Side-chain substitutions in a minibinder for a MarR family regulator

The target is a DNA-binding transcriptional regulator of the MarR family from Peptococcus.

Target sequence: MTEQDQLALRLFYAVREVNGLMQNRLSETLEAWDLTPQQFSVLTAAQAQEVIRNSDICDLLSLSKGTVSGILNRMVSRDLLAKNQAGGDRRAAGYRLTPAGEELIKTLQAEALSFTTPLSADRTRAELLAALRSLERLAQALS

Starting minibinder: MFKKARKLYRRAKRLIEEKKVDKSDMFVFGLAEAFYYKVKREKNKKKKKRKAKVLIRLLRYLVREFEKQ

This is the structural model for those sequences.
Amino acid sequence: MTEQDQLALRLFYAVREVNGLMQNRLSETLEAWDLTPQQFSVLTAAQAQEVIRNSDICDLLSLSKGTVSGILNRMVSRDLLAKNQAGGDRRAAGYRLTPAGEELIKTLQAEALSFTTPLSADRTRAELLAALRSLERLAQALS
Amino acid sequence: MFKKARKLYRRAKRLIEEKKVDKSDMFVFGLAEAFYYKVKREKNKKKKKRKAKVLIRLLRYLVREFEKQ
Repeated sequence: MTEQDQLALRLFYAVREVNGLMQNRLSETLEAWDLTPQQFSVLTAAQAQEVIRNSDICDLLSLSKGTVSGILNRMVSRDLLAKNQAGGDRRAAGYRLTPAGEELIKTLQAEALSFTTPLSADRTRAELLAALRSLERLAQALS
Repeated sequence: MFKKARKLYRRAKRLIEEKKVDKSDMFVFGLAEAFYYKVKREKNKKKKKRKAKVLIRLLRYLVREFEKQ
């Protein structure tokens, strides 16, 4: 096994561990809002579109239709999303943020940045950019 | 369709480097960037075109928001 092979394996496990740690921190932050990371992602996606469909969310998040339906039903019951049906075809129906949903996601996003603070602490701009560039190159290679 | 998404993605990245962008828009960008690589990897031509349309909507939203700031 070459040194390159050993470093690549260490890198794989290091990225996997860092991702897990970040997900845990996000989950802890979201608990105060009674949201999961997946629910947060759905609300974030809904910000960028006037109407978002179940199928769009499935594609964006790589989730099953059943999982996405459950998330959407939860969001509607909490008045964070509203169904957008203009012709009665439920298969073509989409969802939009309610005013309450818009306020929640903006407030949460402002507070949720605290989960990233350890990523930037004690690092220069140049150090952060170098790390970001390295991860982008890895993502391109694996694509 | 994916060529257009790539162009918008590169433009969004340049704008982030030039400007101080709003916090909420960075969460949308993170989602869009992750999805960009999923669409890039997609081997099925029809699925890739469908996914690229969703990606373009996200990226257009971002470019508009970043240009305001």

All structures and effects on binding described here are computed predictions, not laboratory measurements.

The first trial changes the binder's Phe35 to Tyr and Arg41 to Asp, and predicted affinity falls steeply. Tyr35 lies against the target's Asp59 and Leu60 as Phe did, and Asp41 adds a hydrogen bond to the target's Ser143. Elsewhere, though, the binder's Lys40, Lys51 and Leu58 lose their packing. The new hydroxyl or the reversed charge may unsettle the fit. The starting design remains the baseline.

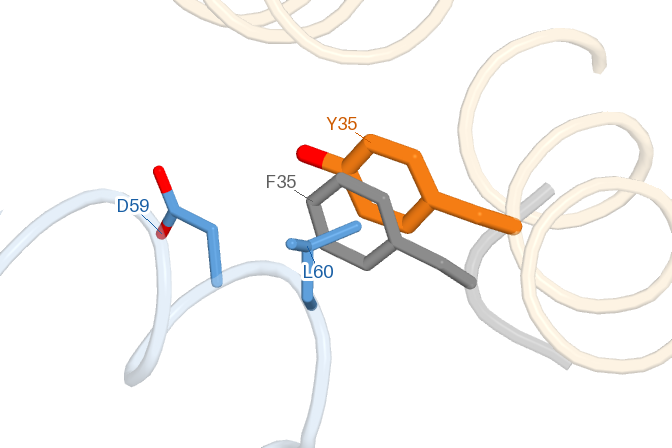
Phe35 to Tyr beside the target's Asp59 and Leu60, with the old side chain gray, the new one orange and target residues blue. Each close-up shows one of several predicted models, with close polar atoms joined by dashes; a bond that most other predictions lack is treated as absent in the text.

Trial 2 pairs Asp22 to Asn with Lys23 to Pro, and the design ranks higher. Asn22, in a loop, makes no lasting contact with the target. Pro23 keeps the contact with the target's Leu113 and adds Ala110, while the binder's Ser24 gains a hydrogen bond to Gln109. Proline often suits the start of a helix and may steady the second helix here, although either substitution could be responsible. Both join the baseline.

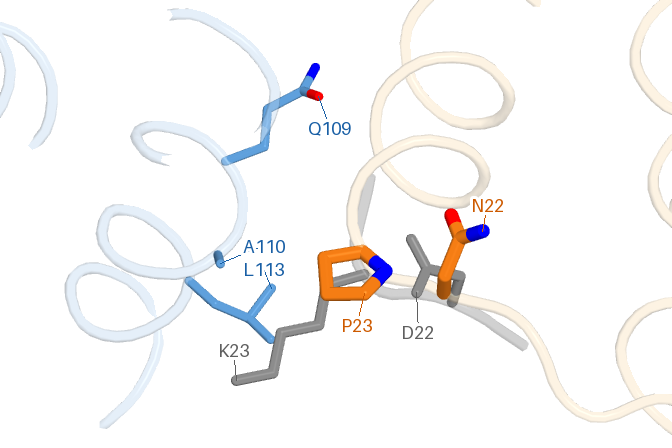
Lys23 to Pro and Asp22 to Asn near the target's Gln109, Ala110 and Leu113.

With Phe27 to Leu and Lys38 to Tyr, trial 3 ranks far lower, and the complex can no longer be modelled reliably. In the baseline, Phe27 nestles among the target's Phe40, Gln109, Ala112 and Leu113, and Lys38 hydrogen bonds to Ser62 and the backbone of Leu60. Losing either anchor could be costly, but there are no dependable new contacts to compare. The pair is dropped.

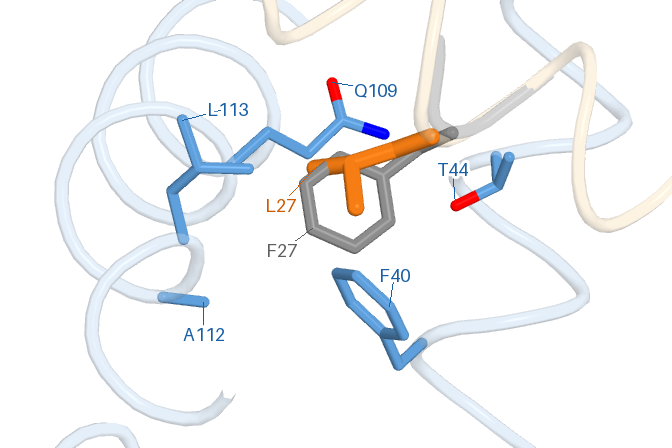
Phe27 to Leu, overlaid on the baseline's pose, with the target's Phe40, Thr44, Gln109, Ala112 and Leu113.

Trial 4 makes Arg6 to Glu and Val28 to Ile. Predicted affinity rises, and both carry forward. Position 6, in the first helix, has no stable target contact in either form. Val28 touched the target's Thr44, and the longer Ile also reaches Gln47. That extra packing plausibly outweighs contacts lost by the binder's Val54 and Tyr61, though Glu6 may help indirectly.

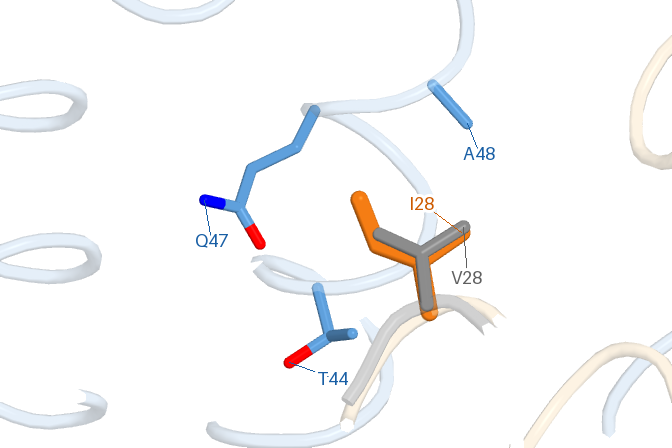
Val28 to Ile beside the target's Thr44, Gln47 and Ala48.

Lys20 to Val, Ala34 to Glu and Phe35 to Leu come together in trial 5, which ranks higher and becomes the baseline. Positions 20 and 34 hold no persistent target contact before or after. Leu35 stays on the target's Leu60 but leaves Asp59, while the binder's Ile28 gains Ala48 and Pro23 gives up Ala110. A smaller nonpolar residue at 35 may let the helix settle, but the contacts alone do not explain the gain.

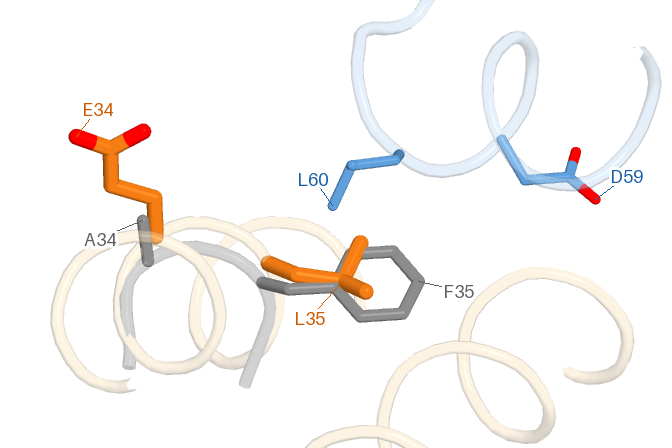
Phe35 to Leu and Ala34 to Glu near the target's Asp59 and Leu60.

In trial 6, Glu17 to Arg, Leu35 to Val and Arg57 to Gly lower predicted affinity. Val35 still meets the target's Leu60, and Arg17 forms a salt bridge with Glu136 as the binder's Lys13 loses its own. Gly57 removes a like-charge pairing with the target's Arg53, but also forfeits a salt bridge to Asp56 and a hydrogen bond to Gln49. Those losses, and glycine's tendency to loosen a helix, are likely costs. None is kept.

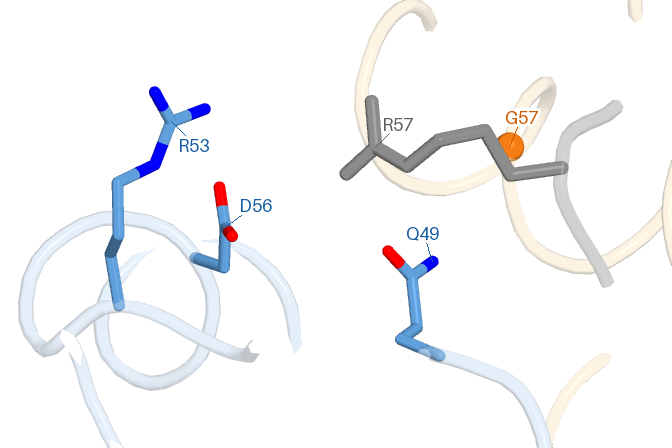
Arg57 to Gly opposite the target's Gln49, Arg53 and Asp56.

Trial 7 introduces Leu31 to Asn and Leu58 to His, and it ranks below the baseline. Leu31 fills a patch formed by the target's Ser41, Thr44, Ala45 and Leu60. Asn trades that packing for a hydrogen bond to the Ser41 backbone. His58 makes closer contact than Leu did, including a hydrogen bond to the target's Gln49, yet the new polar bonds apparently cannot replace the nonpolar packing.

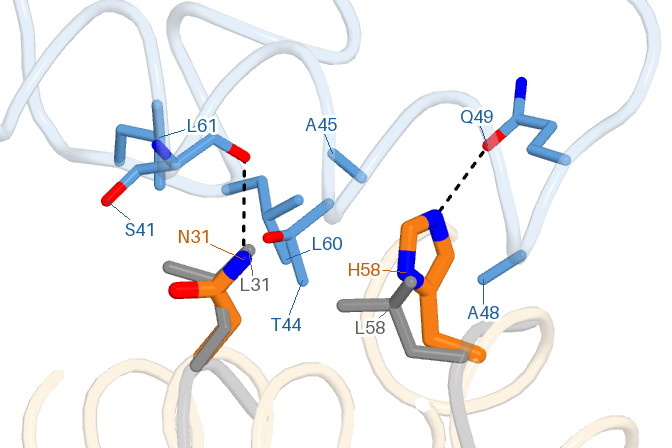
Leu31 to Asn and Leu58 to His among the target's Ser41, Thr44, Ala45, Ala48, Gln49, Leu60 and Leu61.

For trial 8 the substitutions are Lys13 to Glu and Arg50 to Leu, and predicted affinity falls. Lys13 had a salt bridge with the target's Glu136, where Glu13 now sets negative against negative. Leu50 only grazes the target's Asp59, which Arg had paired with. The binder's Glu17 finds a salt bridge to Arg133, but these acidic target sites seem to prefer positive partners. The baseline stands.

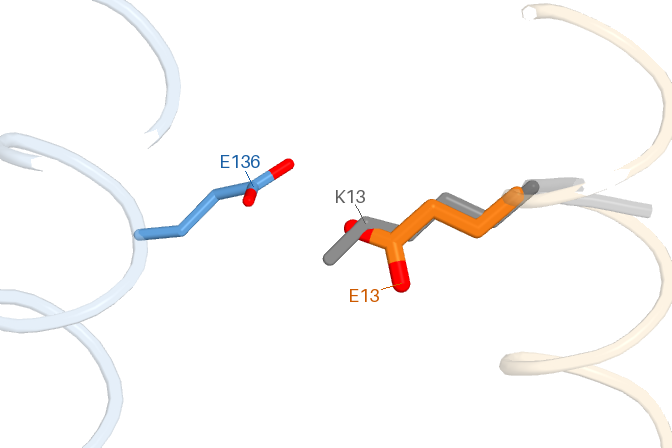
Lys13 to Glu next to the target's Glu136.

Ser24 to His and Phe27 to Thr, in trial 9, rank far lower. His24 preserves the hydrogen bonds to the target's Gln47 and Gln109 and adds packing against both. Thr27 retains Phe40 but cannot reach Gln109, Leu113 or Phe115, all touched by the baseline's ring. The underfilled pocket is the more likely problem.

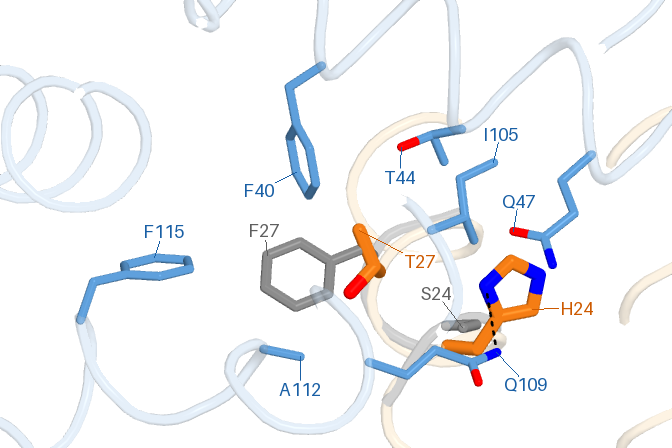
Phe27 to Thr and Ser24 to His with the target's Phe40, Thr44, Gln47, Gln109, Ala112 and Phe115.

Trial 10 combines Phe27 to Glu with Tyr61 to Phe, and predicted affinity drops sharply. Phe61 rests on the target's Ala48 just as Tyr did. Glu27 keeps only Gln109, abandoning the target's Phe40, Leu113 and Phe115, and the binder's Ser24 loses its bond to Gln109. A carboxylate is probably a poor match for such oily surroundings.

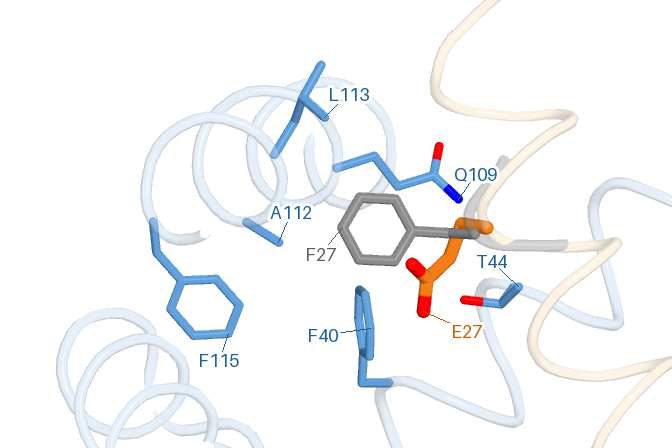
Phe27 to Glu facing the target's Phe40, Thr44, Gln109, Ala112, Leu113 and Phe115.

Next, trial 11 takes Leu31 to Ser and Lys40 to Gln, and ranks lower. Ser31 merely brushes the target's Thr44 and Leu60, leaving the patch largely uncovered. Gln40 stays against the target's Ser143 but lacks the hydrogen bond Lys made to Gln140. Both losses could count, and the first echoes the result with Asn31.

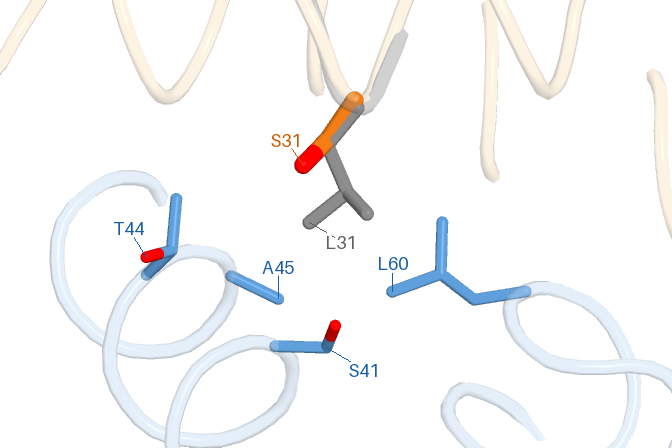
Leu31 to Ser beside the target's Ser41, Thr44, Ala45 and Leu60.

When trial 12 changes Lys38 to Glu and Lys51 to Phe, predicted affinity falls a long way. Glu38 hydrogen bonds to the target's Ser62 instead of the Leu60 backbone, where lysine's amine can donate to a carbonyl and a carboxylate cannot. Phe51 still touches the target's Asp59, but without a complementary charge. Farther off, the binder's Phe27 slips from Leu113 and Phe115, suggesting a disturbance along the helix.

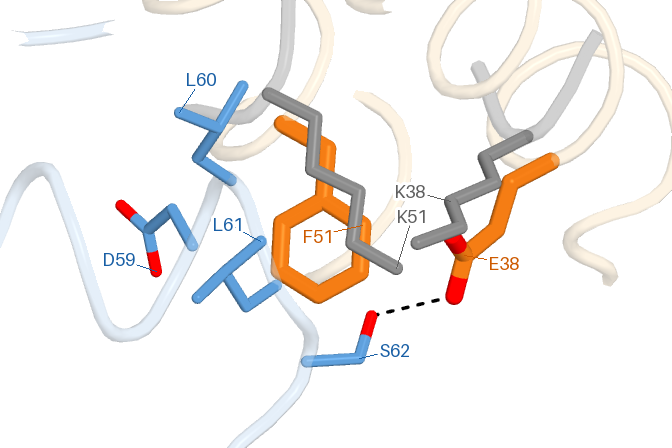
Lys51 to Phe and Lys38 to Glu near the target's Asp59, Leu60, Leu61 and Ser62.

Trial 13, Ser24 to Pro with Lys51 to Arg, leaves predicted affinity about level. Pro24 cannot make serine's hydrogen bonds to the target's Gln47 and Gln109. Arg51 keeps its packing on the target's Asp59 and adds hydrogen bonds to that residue's backbone and to Ser62. A loss and a gain may cancel, or both may be minor. Neither is carried forward.

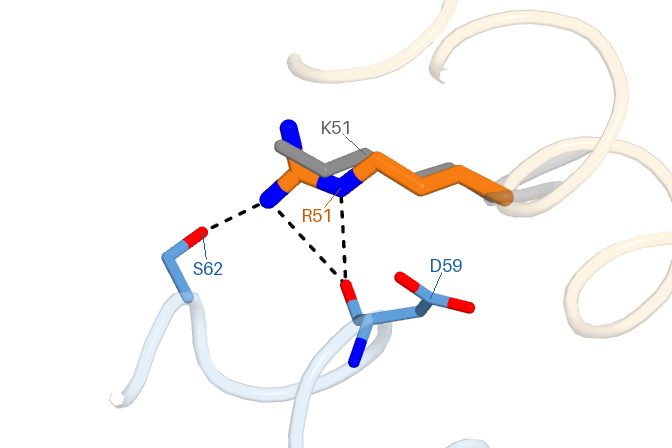
Lys51 to Arg beside the target's Asp59 and Ser62.

Trial 14 brings Pro23 to Leu, Lys38 to Ile and Lys40 to Tyr, and ranks much lower. Leu23 spreads from the target's Leu113 onto Gln109 and Ala110, while the binder's Phe27 loses Leu113 and Phe115, perhaps through crowding. Ile38 makes no lasting contact in place of the bond to the target's Leu60 backbone, and Tyr40 loses the bond to Gln140. Any of these could contribute.

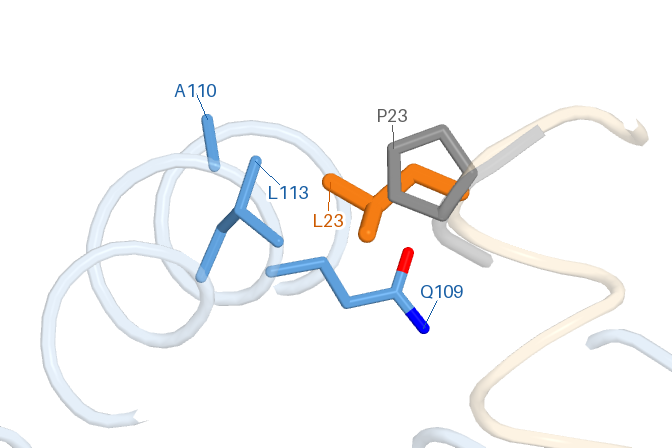
Pro23 to Leu against the target's Gln109, Ala110 and Leu113.

Phe27 to Thr, Leu31 to Met and Lys40 to Gln make up trial 15, where predicted affinity falls heavily. Thr27 touches the target's Phe40 and Thr44 but misses the rest of the ring's pocket. Met31 covers most of leucine's patch, except Ala45, and Gln40 again lacks the bond to the target's Gln140. Thr27 is a leading suspect, so this says little about methionine itself.

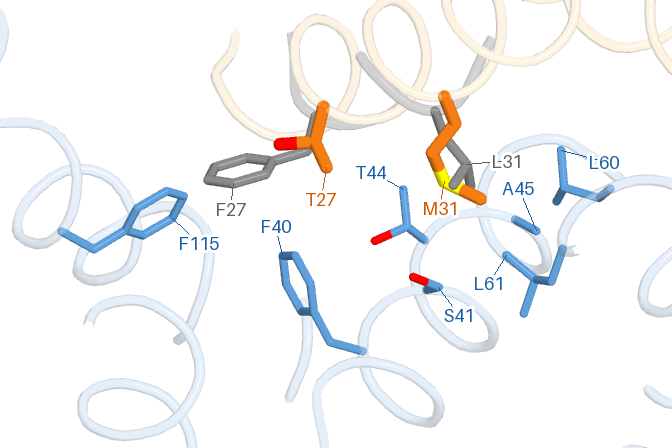
Leu31 to Met and Phe27 to Thr with the target's Phe40, Ser41, Thr44, Ala45, Leu60 and Phe115.

In trial 16, Ser24 to Gln, Leu31 to Trp and Leu58 to Phe rank far below the baseline. Gln24 bonds to the target's Gln47 but not Gln109. Trp31 loses Ala45 despite its size, while Phe58 presses more closely on the target's Ala45, Ala48, Gln49 and Leu60. The binder's Lys38 also loses its backbone bond, so the bulky rings may be propping the surfaces apart.

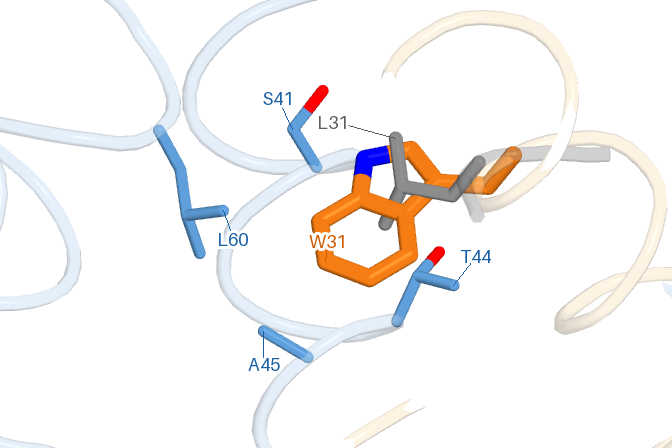
Leu31 to Trp over the target's Ser41, Thr44, Ala45 and Leu60.

Trial 17 changes Ile28 to Glu and Leu31 to Phe, and again predicted affinity drops steeply. Glu28 touches the same target residues as Ile, namely Thr44, Gln47 and Ala48, but puts a charge among them. Phe31 loses the target's Ser41 and Leu60, and the binder's Phe27 comes away from Phe40 and Phe115. As with Trp, a ring at 31 may simply be the wrong shape.

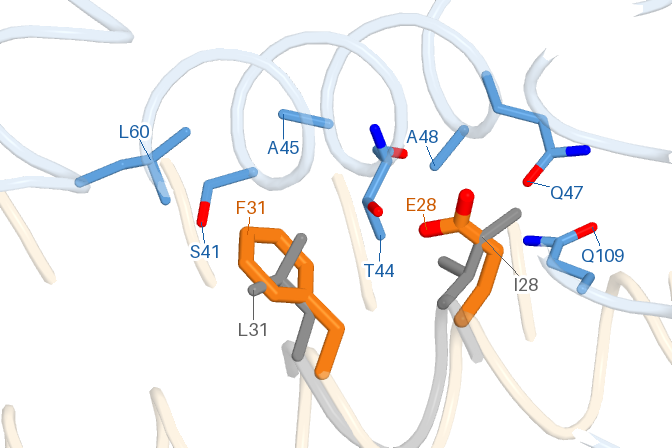
Leu31 to Phe and Ile28 to Glu with the target's Ser41, Thr44, Ala45, Gln47, Ala48 and Leu60.

With Lys13 to Arg and Tyr61 to Lys, trial 18 ranks lower. Arg13 preserves the salt bridge to the target's Glu136 and adds packing there. Lys61 exchanges the ring's contact with the target's Ala48 for a backbone hydrogen bond. These changes look mild, and the cost may lie elsewhere, since the binder's Phe27, Ile28 and Lys38 all shed contacts.

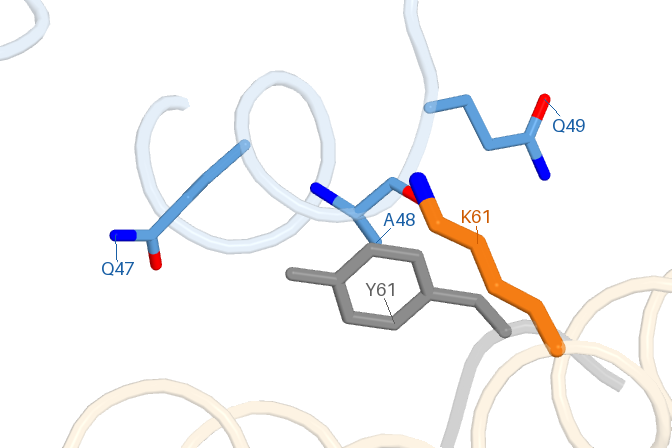
Tyr61 to Lys near the target's Gln47, Ala48 and Gln49.

Trial 19 pairs Phe27 to Ile with Lys51 to Arg, and predicted affinity falls. Arg51 makes the same bonds to the target's Asp59 and Ser62 as in trial 13, where the ranking held steady. Ile27 keeps only the target's Phe40, losing Gln109, Leu113 and Phe115. That points to position 27, where nonpolar character seems insufficient without the ring's reach. The baseline is unchanged.

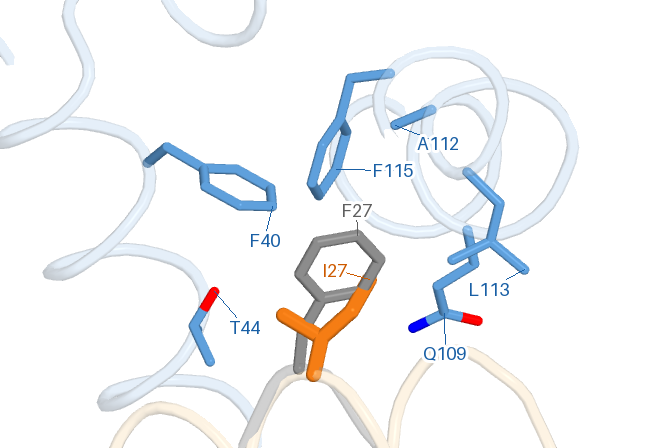
Phe27 to Ile among the target's Phe40, Thr44, Gln109, Ala112, Leu113 and Phe115.

The best design is therefore the one from trial 5, which ranks far higher than the start and has a confidently predicted interface. It carries Arg6 to Glu, Lys20 to Val, Asp22 to Asn, Lys23 to Pro, Val28 to Ile, Ala34 to Glu and Phe35 to Leu.

Final sequence: MFKKAEKLYRRAKRLIEEKVVNPSDMFIFGLAEELYYKVKREKNKKKKKRKAKVLIRLLRYLVREFEKQ

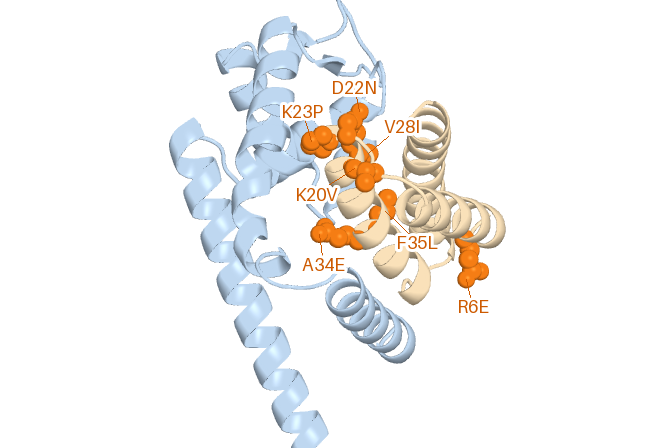
The final complex, with the target pale blue, the binder pale orange and side chains that differ from the start as orange spheres.

Since substitutions always came in groups, each preference is an inference, but the predictions favor a closely fitted nonpolar face on the binder's second helix. Phe27 supplies a ring for the target's Phe40, Leu113 and Phe115, and Leu31 a medium-sized aliphatic side chain for Ser41, Thr44, Ala45 and Leu60. Around them, the binder's Pro23 rests on Leu113, Ile28 on Thr44, Gln47 and Ala48, and Leu35 on Leu60.

At the edges, the predictions favor positive side chains. The binder's Lys38 donates to the target's Leu60 backbone, Lys13 pairs with Glu136, Arg57 with Asp56, and Arg50 with Asp59, where Lys or Arg at 51 also fits. They weigh against smaller or charged residues at binder position 27, small polar residues or large rings at 31, acids at 13, 28 or 38, and new hydrogen bonds gained at the expense of central packing.